The target is an AraC family transcriptional regulator from Fimbriimonas ginsengisoli.

Target sequence: MNVLDRMIGAHYEGMKQILDRCEGLTEVQLDRPVSGYYDPLAWMSQHQTLRSLLRHTTGASDAPVNEQTVQLFRASLDKSYQELRETIATYEREKMWDMTFVDADCDPPMVFSYGGWIGHVLVFHNYRRIACMMALAQLGVSGLKYFDPIDFQG

Starting minibinder sequence: MFRSSRRRDEGAIILRARARSGEGFDEKYERVLAFMRRMQPELLGDVELAVDGKTIYVRARPKPRLYREAKRDIIDFLEDLGFEVEDLS

In silico complex, binder last:
Amino acid sequence: MNVLDRMIGAHYEGMKQILDRCEGLTEVQLDRPVSGYYDPLAWMSQHQTLRSLLRHTTGASDAPVNEQTVQLFRASLDKSYQELRETIATYEREKMWDMTFVDADCDPPMVFSYGGWIGHVLVFHNYRRIACMMALAQLGVSGLKYFDPIDFQG
Amino acid sequence: MFRSSRRRDEGAIILRARARSGEGFDEKYERVLAFMRRMQPELLGDVELAVDGKTIYVRARPKPRLYREAKRDIIDFLEDLGFEVEDLS
């Protein structure tokens, strides 16, 4: 089990625990801005909410409003974890880490490596997962624990 | 991609809706969510909502040809619920 497997596994287990702690939150609580949090890649950089963070950290970035519920985020997390594991395995098998692609969603379009893209995903998943913990703490949830990649067993 | 630059302001509807009182705010907000869910398939494209105190921030990116209709419908709905709406678009 390599470092990438441990990072995505810790993110998966950490997000399952966070979603458990989101049970019973109201819609207003889910849409309250996280105080003091800044997300440089989010549309509402200064008004990020727990719902928006859950959407990004569970692989549901494109989910319509009716699919932005804790229950549906659980399903999205399971699916995105499986897809990310398969993607990393494919990049390793096909020796794609230094290969490049064009991201036409950028303005202007930009060229990235597959390895750089995976690194970017993992770093922002961890940053945003800690922001979820910050949001839950601000809502009065106690006893939150960070799921560290060093503790991931498989 | 995570690194893609957002076209954050072009074509976006940006609204701030302030409640005159806090009475029934949570129920009103749930009605706002239900409205956005109904409208999104036909009119709204991307939608983000945030609630700060008794103020609702709405961002939506409709298709350009639907911009005026979408903005009008969102403002009318919010005003019918008793919010004072400011257009920040």
């Amino acid at each position: 089990m390599n470092v990438l497997d441990r990072m995505i596994g810790a993110h998966y287990e950490g997000m399952k625990q966070i979603l458990d702690r989101c049970e019973g939150l109201t819609e207003v609580q889910l849409d309250r801005p996280v105080s003091g949090y800044y997300d440089p890649l989010a549309w509402m950089s200064q008004h990020q909410t727990l719902r928006s963070l859950l959407r990004h950290t569970t692989g549901a970035s494109d989910a319509p409003v009716n699919e932005q519920t804790v229950q549906l985020f659980r399903a999205s997390l399971d699916k995105s974890y499986q897809e990310l594991r398969e993607t990393i395995a494919t990049y390793e098998r096909e020796k794609m880490w230094d290969m490049t692609f064009v991201d036409a969603d950028c303005d202007p379009p930009m060229v990235f490596s597959y390895g750089g893209w995976i690194g970017h995903v993992l770093v922002f998943h961890n940053y945003r997962r800690i922001a979820c913990m910050m949001a839950l703490a601000q809502l009065g949830v106690s006893g939150l624990k960070y799921f560290d990649p060093i503790d991931f067993q498989g | 991609m995570f690194r893609s630059s957002r076209r954050r302001d072009e074509g976006a509807i940006i609204l701030r809706a302030r409640a005159r009182s806090g009475e029934g705010f949570d129920e009103k907000y749930e009605r706002v969510l239900a409205f956005m869910r109904r409208m999104q398939p036909e009119l709204l494209g991307d939608v983000e909502l945030a609630v700060d105190g008794k103020t609702i921030y709405v961002r939506a990116r409709p298709k350009p040809r639907l911009y005026r209709e979408a903005k009008r419908d969102i403002i009318d709905f919010l005003e019918d619920l008793g919010f004072e709406v400011e257009d920040l678009s």

All structures and binding outcomes here were computed from models of the complex, not measured.

## Variant 1: position 2

Substituting binder Phe2 to Met sharply decreased predicted affinity. In the parent, the starting design, this loop residue lay against target Val121 and His125. The variant could not be placed reliably on the target, perhaps because flexible methionine replaced a flat ring poorly.

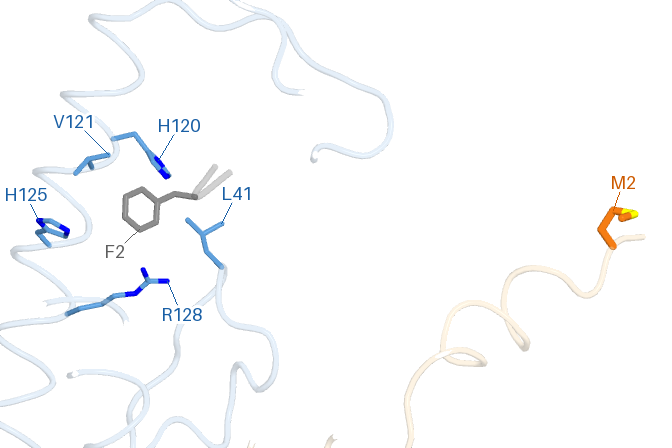
Phe2 to Met, overlaid on the parent's pose, with the old side chain gray, the new one orange and target residues, including Val121 and His125, blue. Here and below, any dashes link polar atoms that lie close in one sampled model; the text counts only contacts that most of the models share.

## Variant 2: position 37

Binder Arg37 to Glu was computed to be strongly unfavorable. The arginine, in helix 2, touched target Val65 and Asn66 and sat near the like-charged Arg51. Reversing the charge might have eased that repulsion, yet no dependable complex emerged. The lost packing, or the nearby negative charge of target Glu27, may have mattered more.

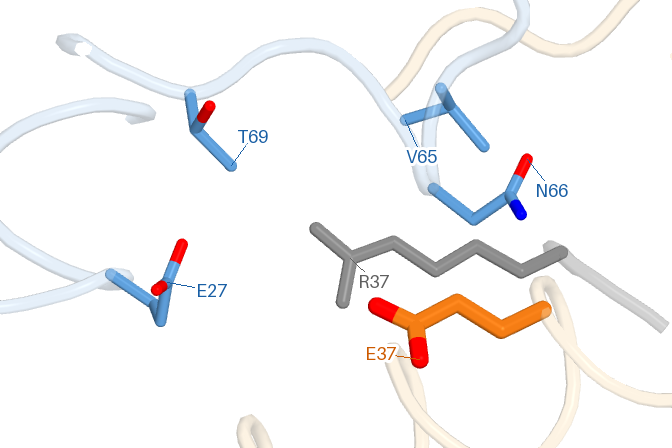
Arg37 to Glu, with target Glu27, Val65 and Asn66.

## Variant 3: position 29

With binder Tyr29 changed to Phe, the design came out far behind in the prediction. From helix 2, the tyrosine contacted target Glu27, Val28 and Asp31 and hydrogen-bonded to Asp31. Removing only its hydroxyl left the binding mode uncertain, suggesting that this bond was important.

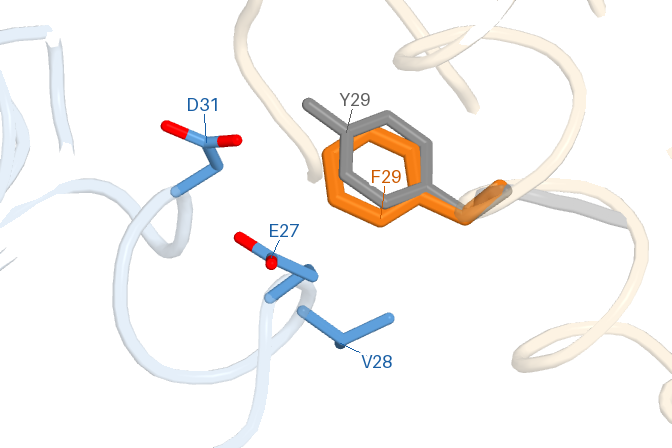
Tyr29 to Phe, overlaid on the parent's pose, with target Glu27, Val28 and Asp31.

## Variant 4: position 60

Binder Ala60 to Ser left predicted affinity essentially unchanged. Both residues only grazed target Trp43 from strand 3, so the added hydroxyl apparently had little to act on.

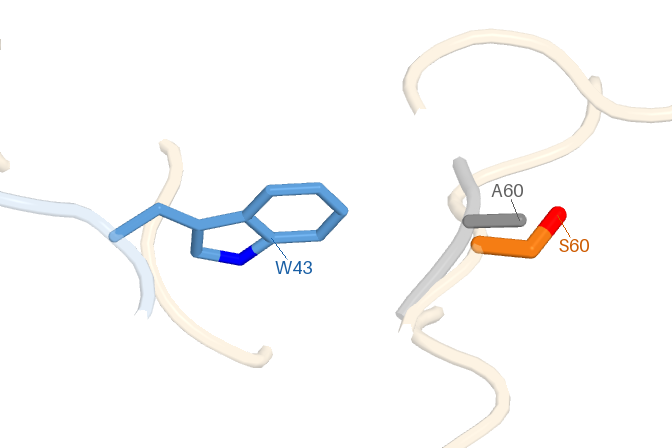
Ala60 to Ser, with target Trp43.

## Variant 5: position 2

The predicted effect of binder Phe2 to Arg was strongly negative. A charged chain replaced the ring that had met target Val121 and His125, and the model found no convincing placement. Since nonpolar methionine had also fared badly, ring shape probably counted as well as hydrophobicity.

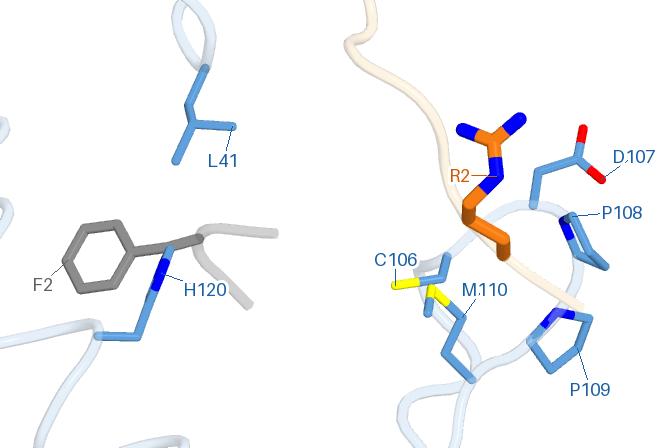
Phe2 to Arg, overlaid on the parent's pose, with target residues including Leu41, Asp107 and Met110.

## Variant 6: position 5

Changing binder Ser5 to Phe increased predicted affinity. The serine, in helix 1, had no consistent partner, whereas phenylalanine settled against target Leu41 and Met110. Covering these nonpolar side chains with a ring plausibly explained the gain. Binder Tyr57 also picked up a contact with target Met44. This variant became the parent.

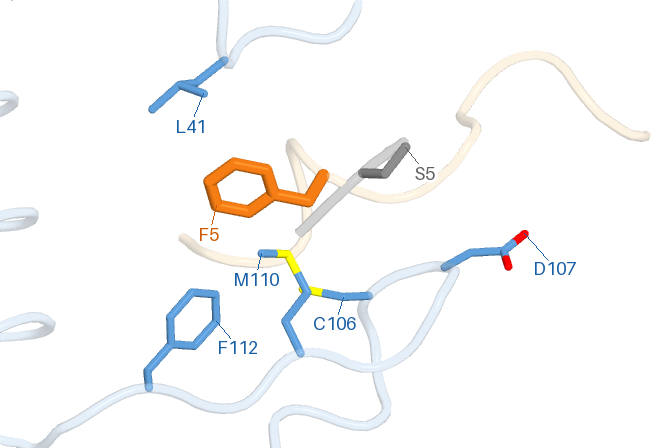
Ser5 to Phe, with target Leu41, Met110 and Phe112.

## Variant 7: position 26

Binder Asp26 to Tyr caused a large decrease in predicted affinity. The aspartate, in helix 2, had rested on target Val28. With tyrosine the complex could not be modeled with confidence, possibly because the ring was too bulky there.

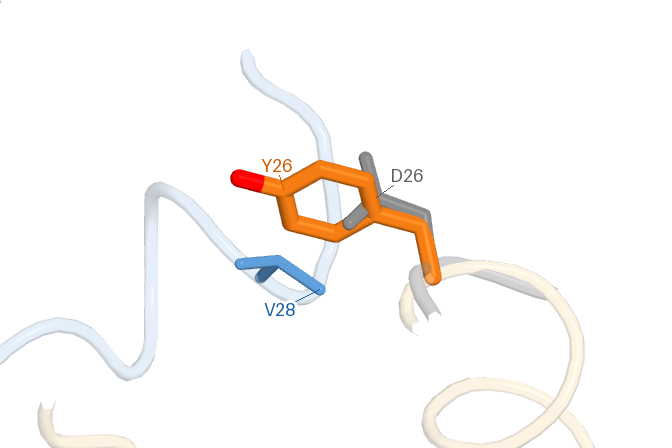
Asp26 to Tyr, overlaid on the parent's pose, with target Val28.

## Variant 8: position 3

The substitution of binder Arg3 to Phe was computed to be unfavorable. This loop arginine formed a salt bridge with target Asp62 in the parent, while phenylalanine lay against target Trp117. The binder shifted, losing Asp9's hydrogen bond to target Trp43 and the contacts of Glu48 and Arg59 with target Met44. The new aromatic contact apparently did not repay those losses.

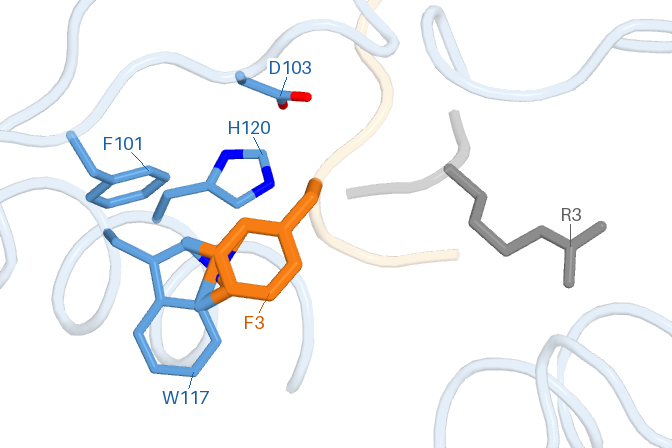
Arg3 to Phe, with the parent overlaid on the new pose, beside target Phe101, Trp117 and His120.

## Variant 9: position 51

Binder Val51 to Ala came out ahead in the prediction. Valine, in strand 2, both touched target Asp31 and formed a backbone-to-backbone hydrogen bond with it; alanine kept only the bond. The binder moved, separating its Glu48 from target Trp43 and its Tyr57 from target Met44. These losses did not explain the gain, though a smaller side chain may have let the backbones pair more comfortably. The new parent carried Phe5 and Ala51.

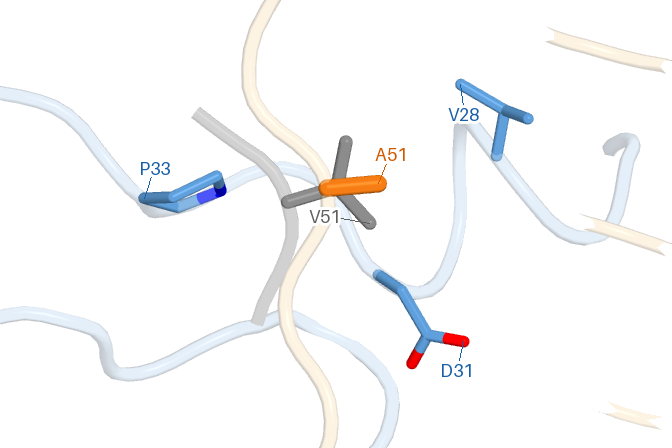
Val51 to Ala, with target Val28, Asp31 and Pro33.

## Variant 10: position 29

Predicted affinity fell steeply when binder Tyr29 was changed to Thr, and no reliable binding mode remained. Threonine has a hydroxyl too, but it was probably too short to reach target Asp31 or to cover Glu27 and Val28 as tyrosine had.

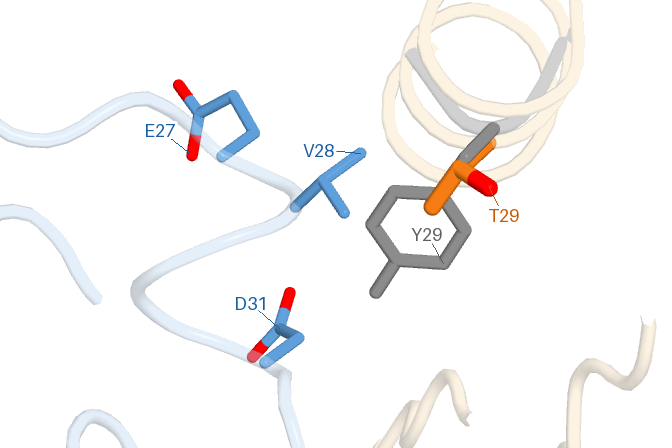
Tyr29 to Thr, overlaid on the parent's pose, with target Glu27, Val28 and Asp31.

## Variant 11: position 59

Binder Arg59 to Glu had a roughly neutral predicted effect. Arginine, in strand 3, lay against target Met44, which glutamate only brushed. Neither that contact nor the positive charge seemed to contribute much.

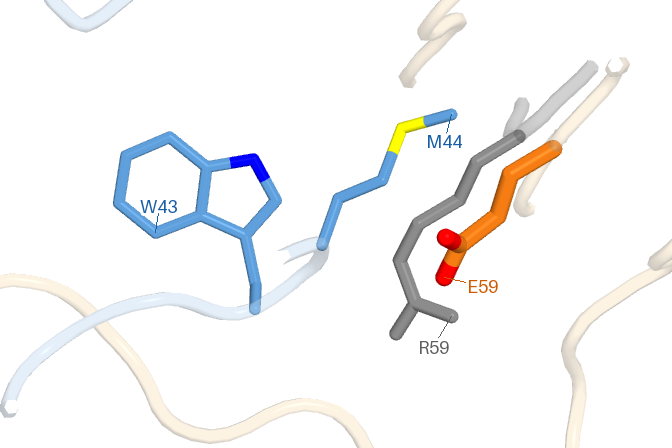
Arg59 to Glu, with target Trp43 and Met44.

## Variant 12: position 59

Changing binder Arg59 to Gln finished about level with the parent in the prediction. Glutamine kept the contact with target Met44, although the binder shifted and its Glu48 left that residue. Binder Arg3 now touched target Asp105, and binder Arg37 hydrogen-bonded to the backbone of target Gln68. These exchanges may have balanced out, and the parent was retained.

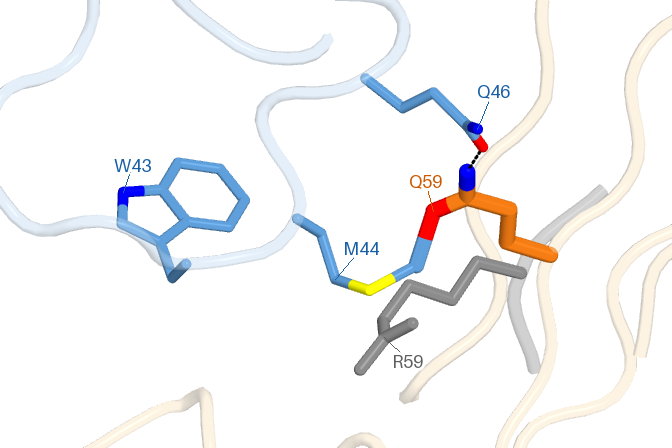
Arg59 to Gln, with target Trp43, Met44 and Gln46.

## Variant 13: position 8

Predicted affinity hardly moved with binder Arg8 to Trp. The helix 1 arginine had no regular contact, while tryptophan reached target Trp43. However, the binder repositioned and its Glu48 and Arg59 both left target Met44, perhaps offsetting the aromatic packing.

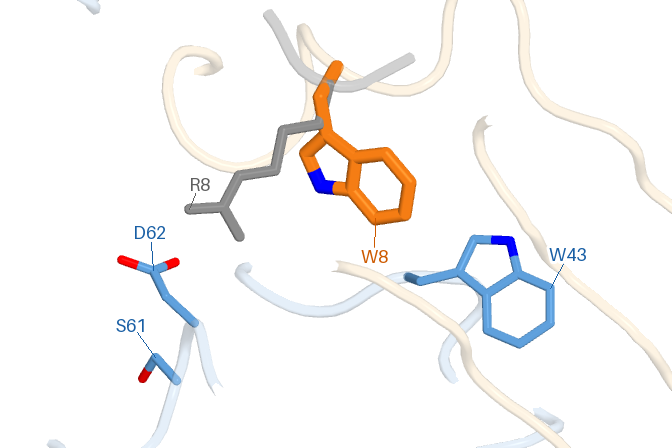
Arg8 to Trp, with target Trp43, Ser61 and Asp62.

## Variant 14: position 29

Binder Tyr29 to Gln was highly unfavorable in the computation and left the complex poorly defined. Glutamine can donate a hydrogen bond but has no ring to lay over target Glu27, Val28 and Asp31. Together with the phenylalanine and threonine results, this suggested that the site needed both ring and hydroxyl.

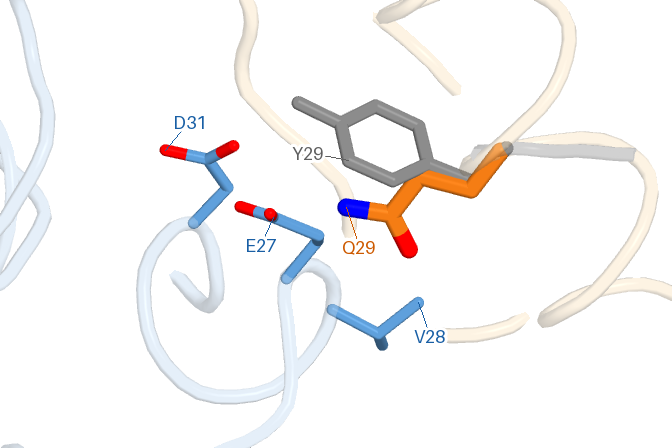
Tyr29 to Gln, overlaid on the parent's pose, with target Glu27, Val28 and Asp31.

## Variant 15: position 9

Binder Asp9 to Met made no clear difference to predicted affinity. In this parent the helix 1 aspartate had no lasting contact, whereas methionine met target Trp43. As at position 8, extra nonpolar contact with that tryptophan brought no evident benefit.

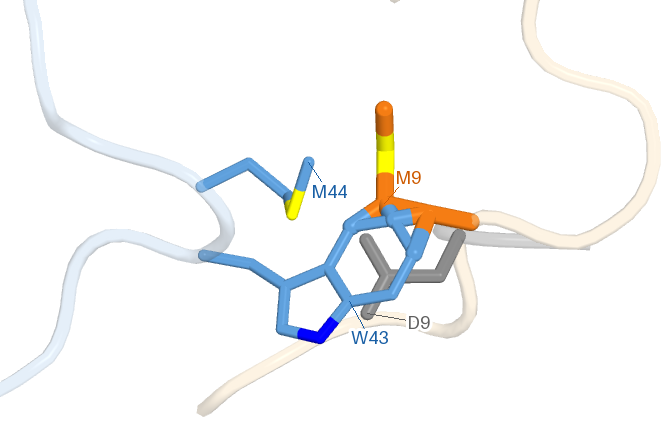
Asp9 to Met, with target Trp43 and Met44.

## Variant 16: position 33

Shortening binder Leu33 to Ala had a large negative predicted effect. The leucine extended from helix 2 onto target Glu27, and without it the binder's placement became uncertain. Alanine probably left a gap beside the glutamate's hydrocarbon stem.

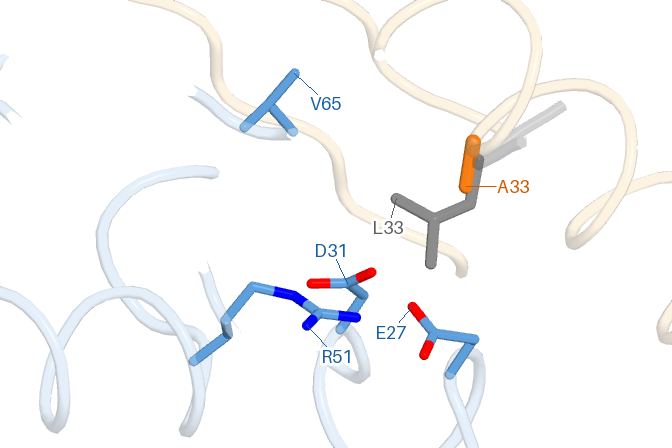
Leu33 to Ala, with target Glu27, Asp31, Arg51 and Val65.

## Variant 17: position 51

Binder Ala51 to Met fell far behind the parent in the prediction. Methionine kept the backbone hydrogen bond to target Asp31 and added packing on Val28 and Asp31, while binder Glu48 and Tyr57 regained target Trp43 and Met44, respectively. However, binder Tyr29 lost its packing on target Glu27 and Val28, and binder Glu30 left Glu27. The longer side chain seemed to crowd helix 2 away, consistent with alanine's advantage over valine.

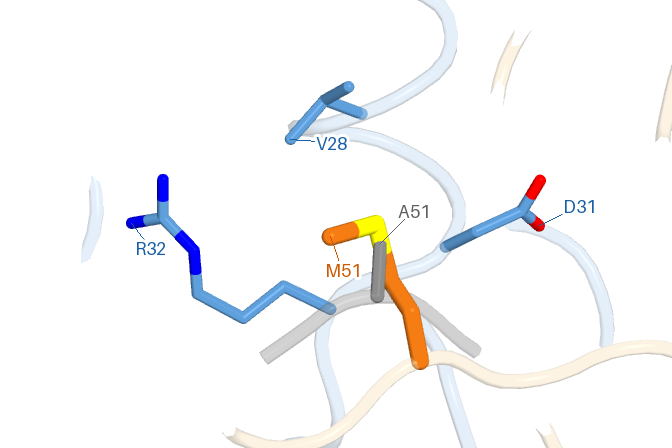
Ala51 to Met, with target Val28, Asp31 and Arg32.

## The resulting design

The best design was variant 9, carrying Ser5 to Phe and Val51 to Ala. It came out far ahead of the starting design in the prediction, with a confidently modeled interface.

Final sequence: MFRSFRRRDEGAIILRARARSGEGFDEKYERVLAFMRRMQPELLGDVELAADGKTIYVRARPKPRLYREAKRDIIDFLEDLGFEVEDLS

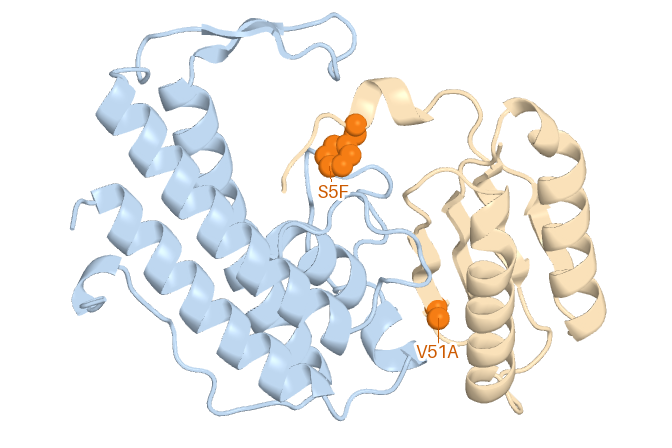
The final complex, with the target pale blue, the binder pale orange and the substituted Phe5 and Ala51 side chains as orange spheres.

## What the predictions favored

The predictions favored a close fit of binder helix 2 against target Glu27, Val28 and Asp31. This called for Tyr29 with both ring and hydroxyl, the nonpolar bulk of Leu33 and the compact Asp26. Arg37 was preferred to glutamate; in the final model it formed a salt bridge with target Glu27 and hydrogen-bonded to the backbone of target Val65. In strand 2, a small side chain suited position 51, whose backbone paired with target Asp31.

Near the binder's N-terminus, the predictions favored an aromatic Phe5 against target Leu41 and arginine over phenylalanine at position 3. They also favored keeping Phe2, although it was not among the final interface contacts. Binder positions 8, 9, 59 and 60, near target Trp43 and Met44, tolerated the substitutions tried without gaining from them.

The changes to avoid, by these predictions, were replacing Tyr29 or Phe2, trimming Leu33, reversing the charge at position 37, and adding bulk at 26 or 51, even where that bulk made new contacts.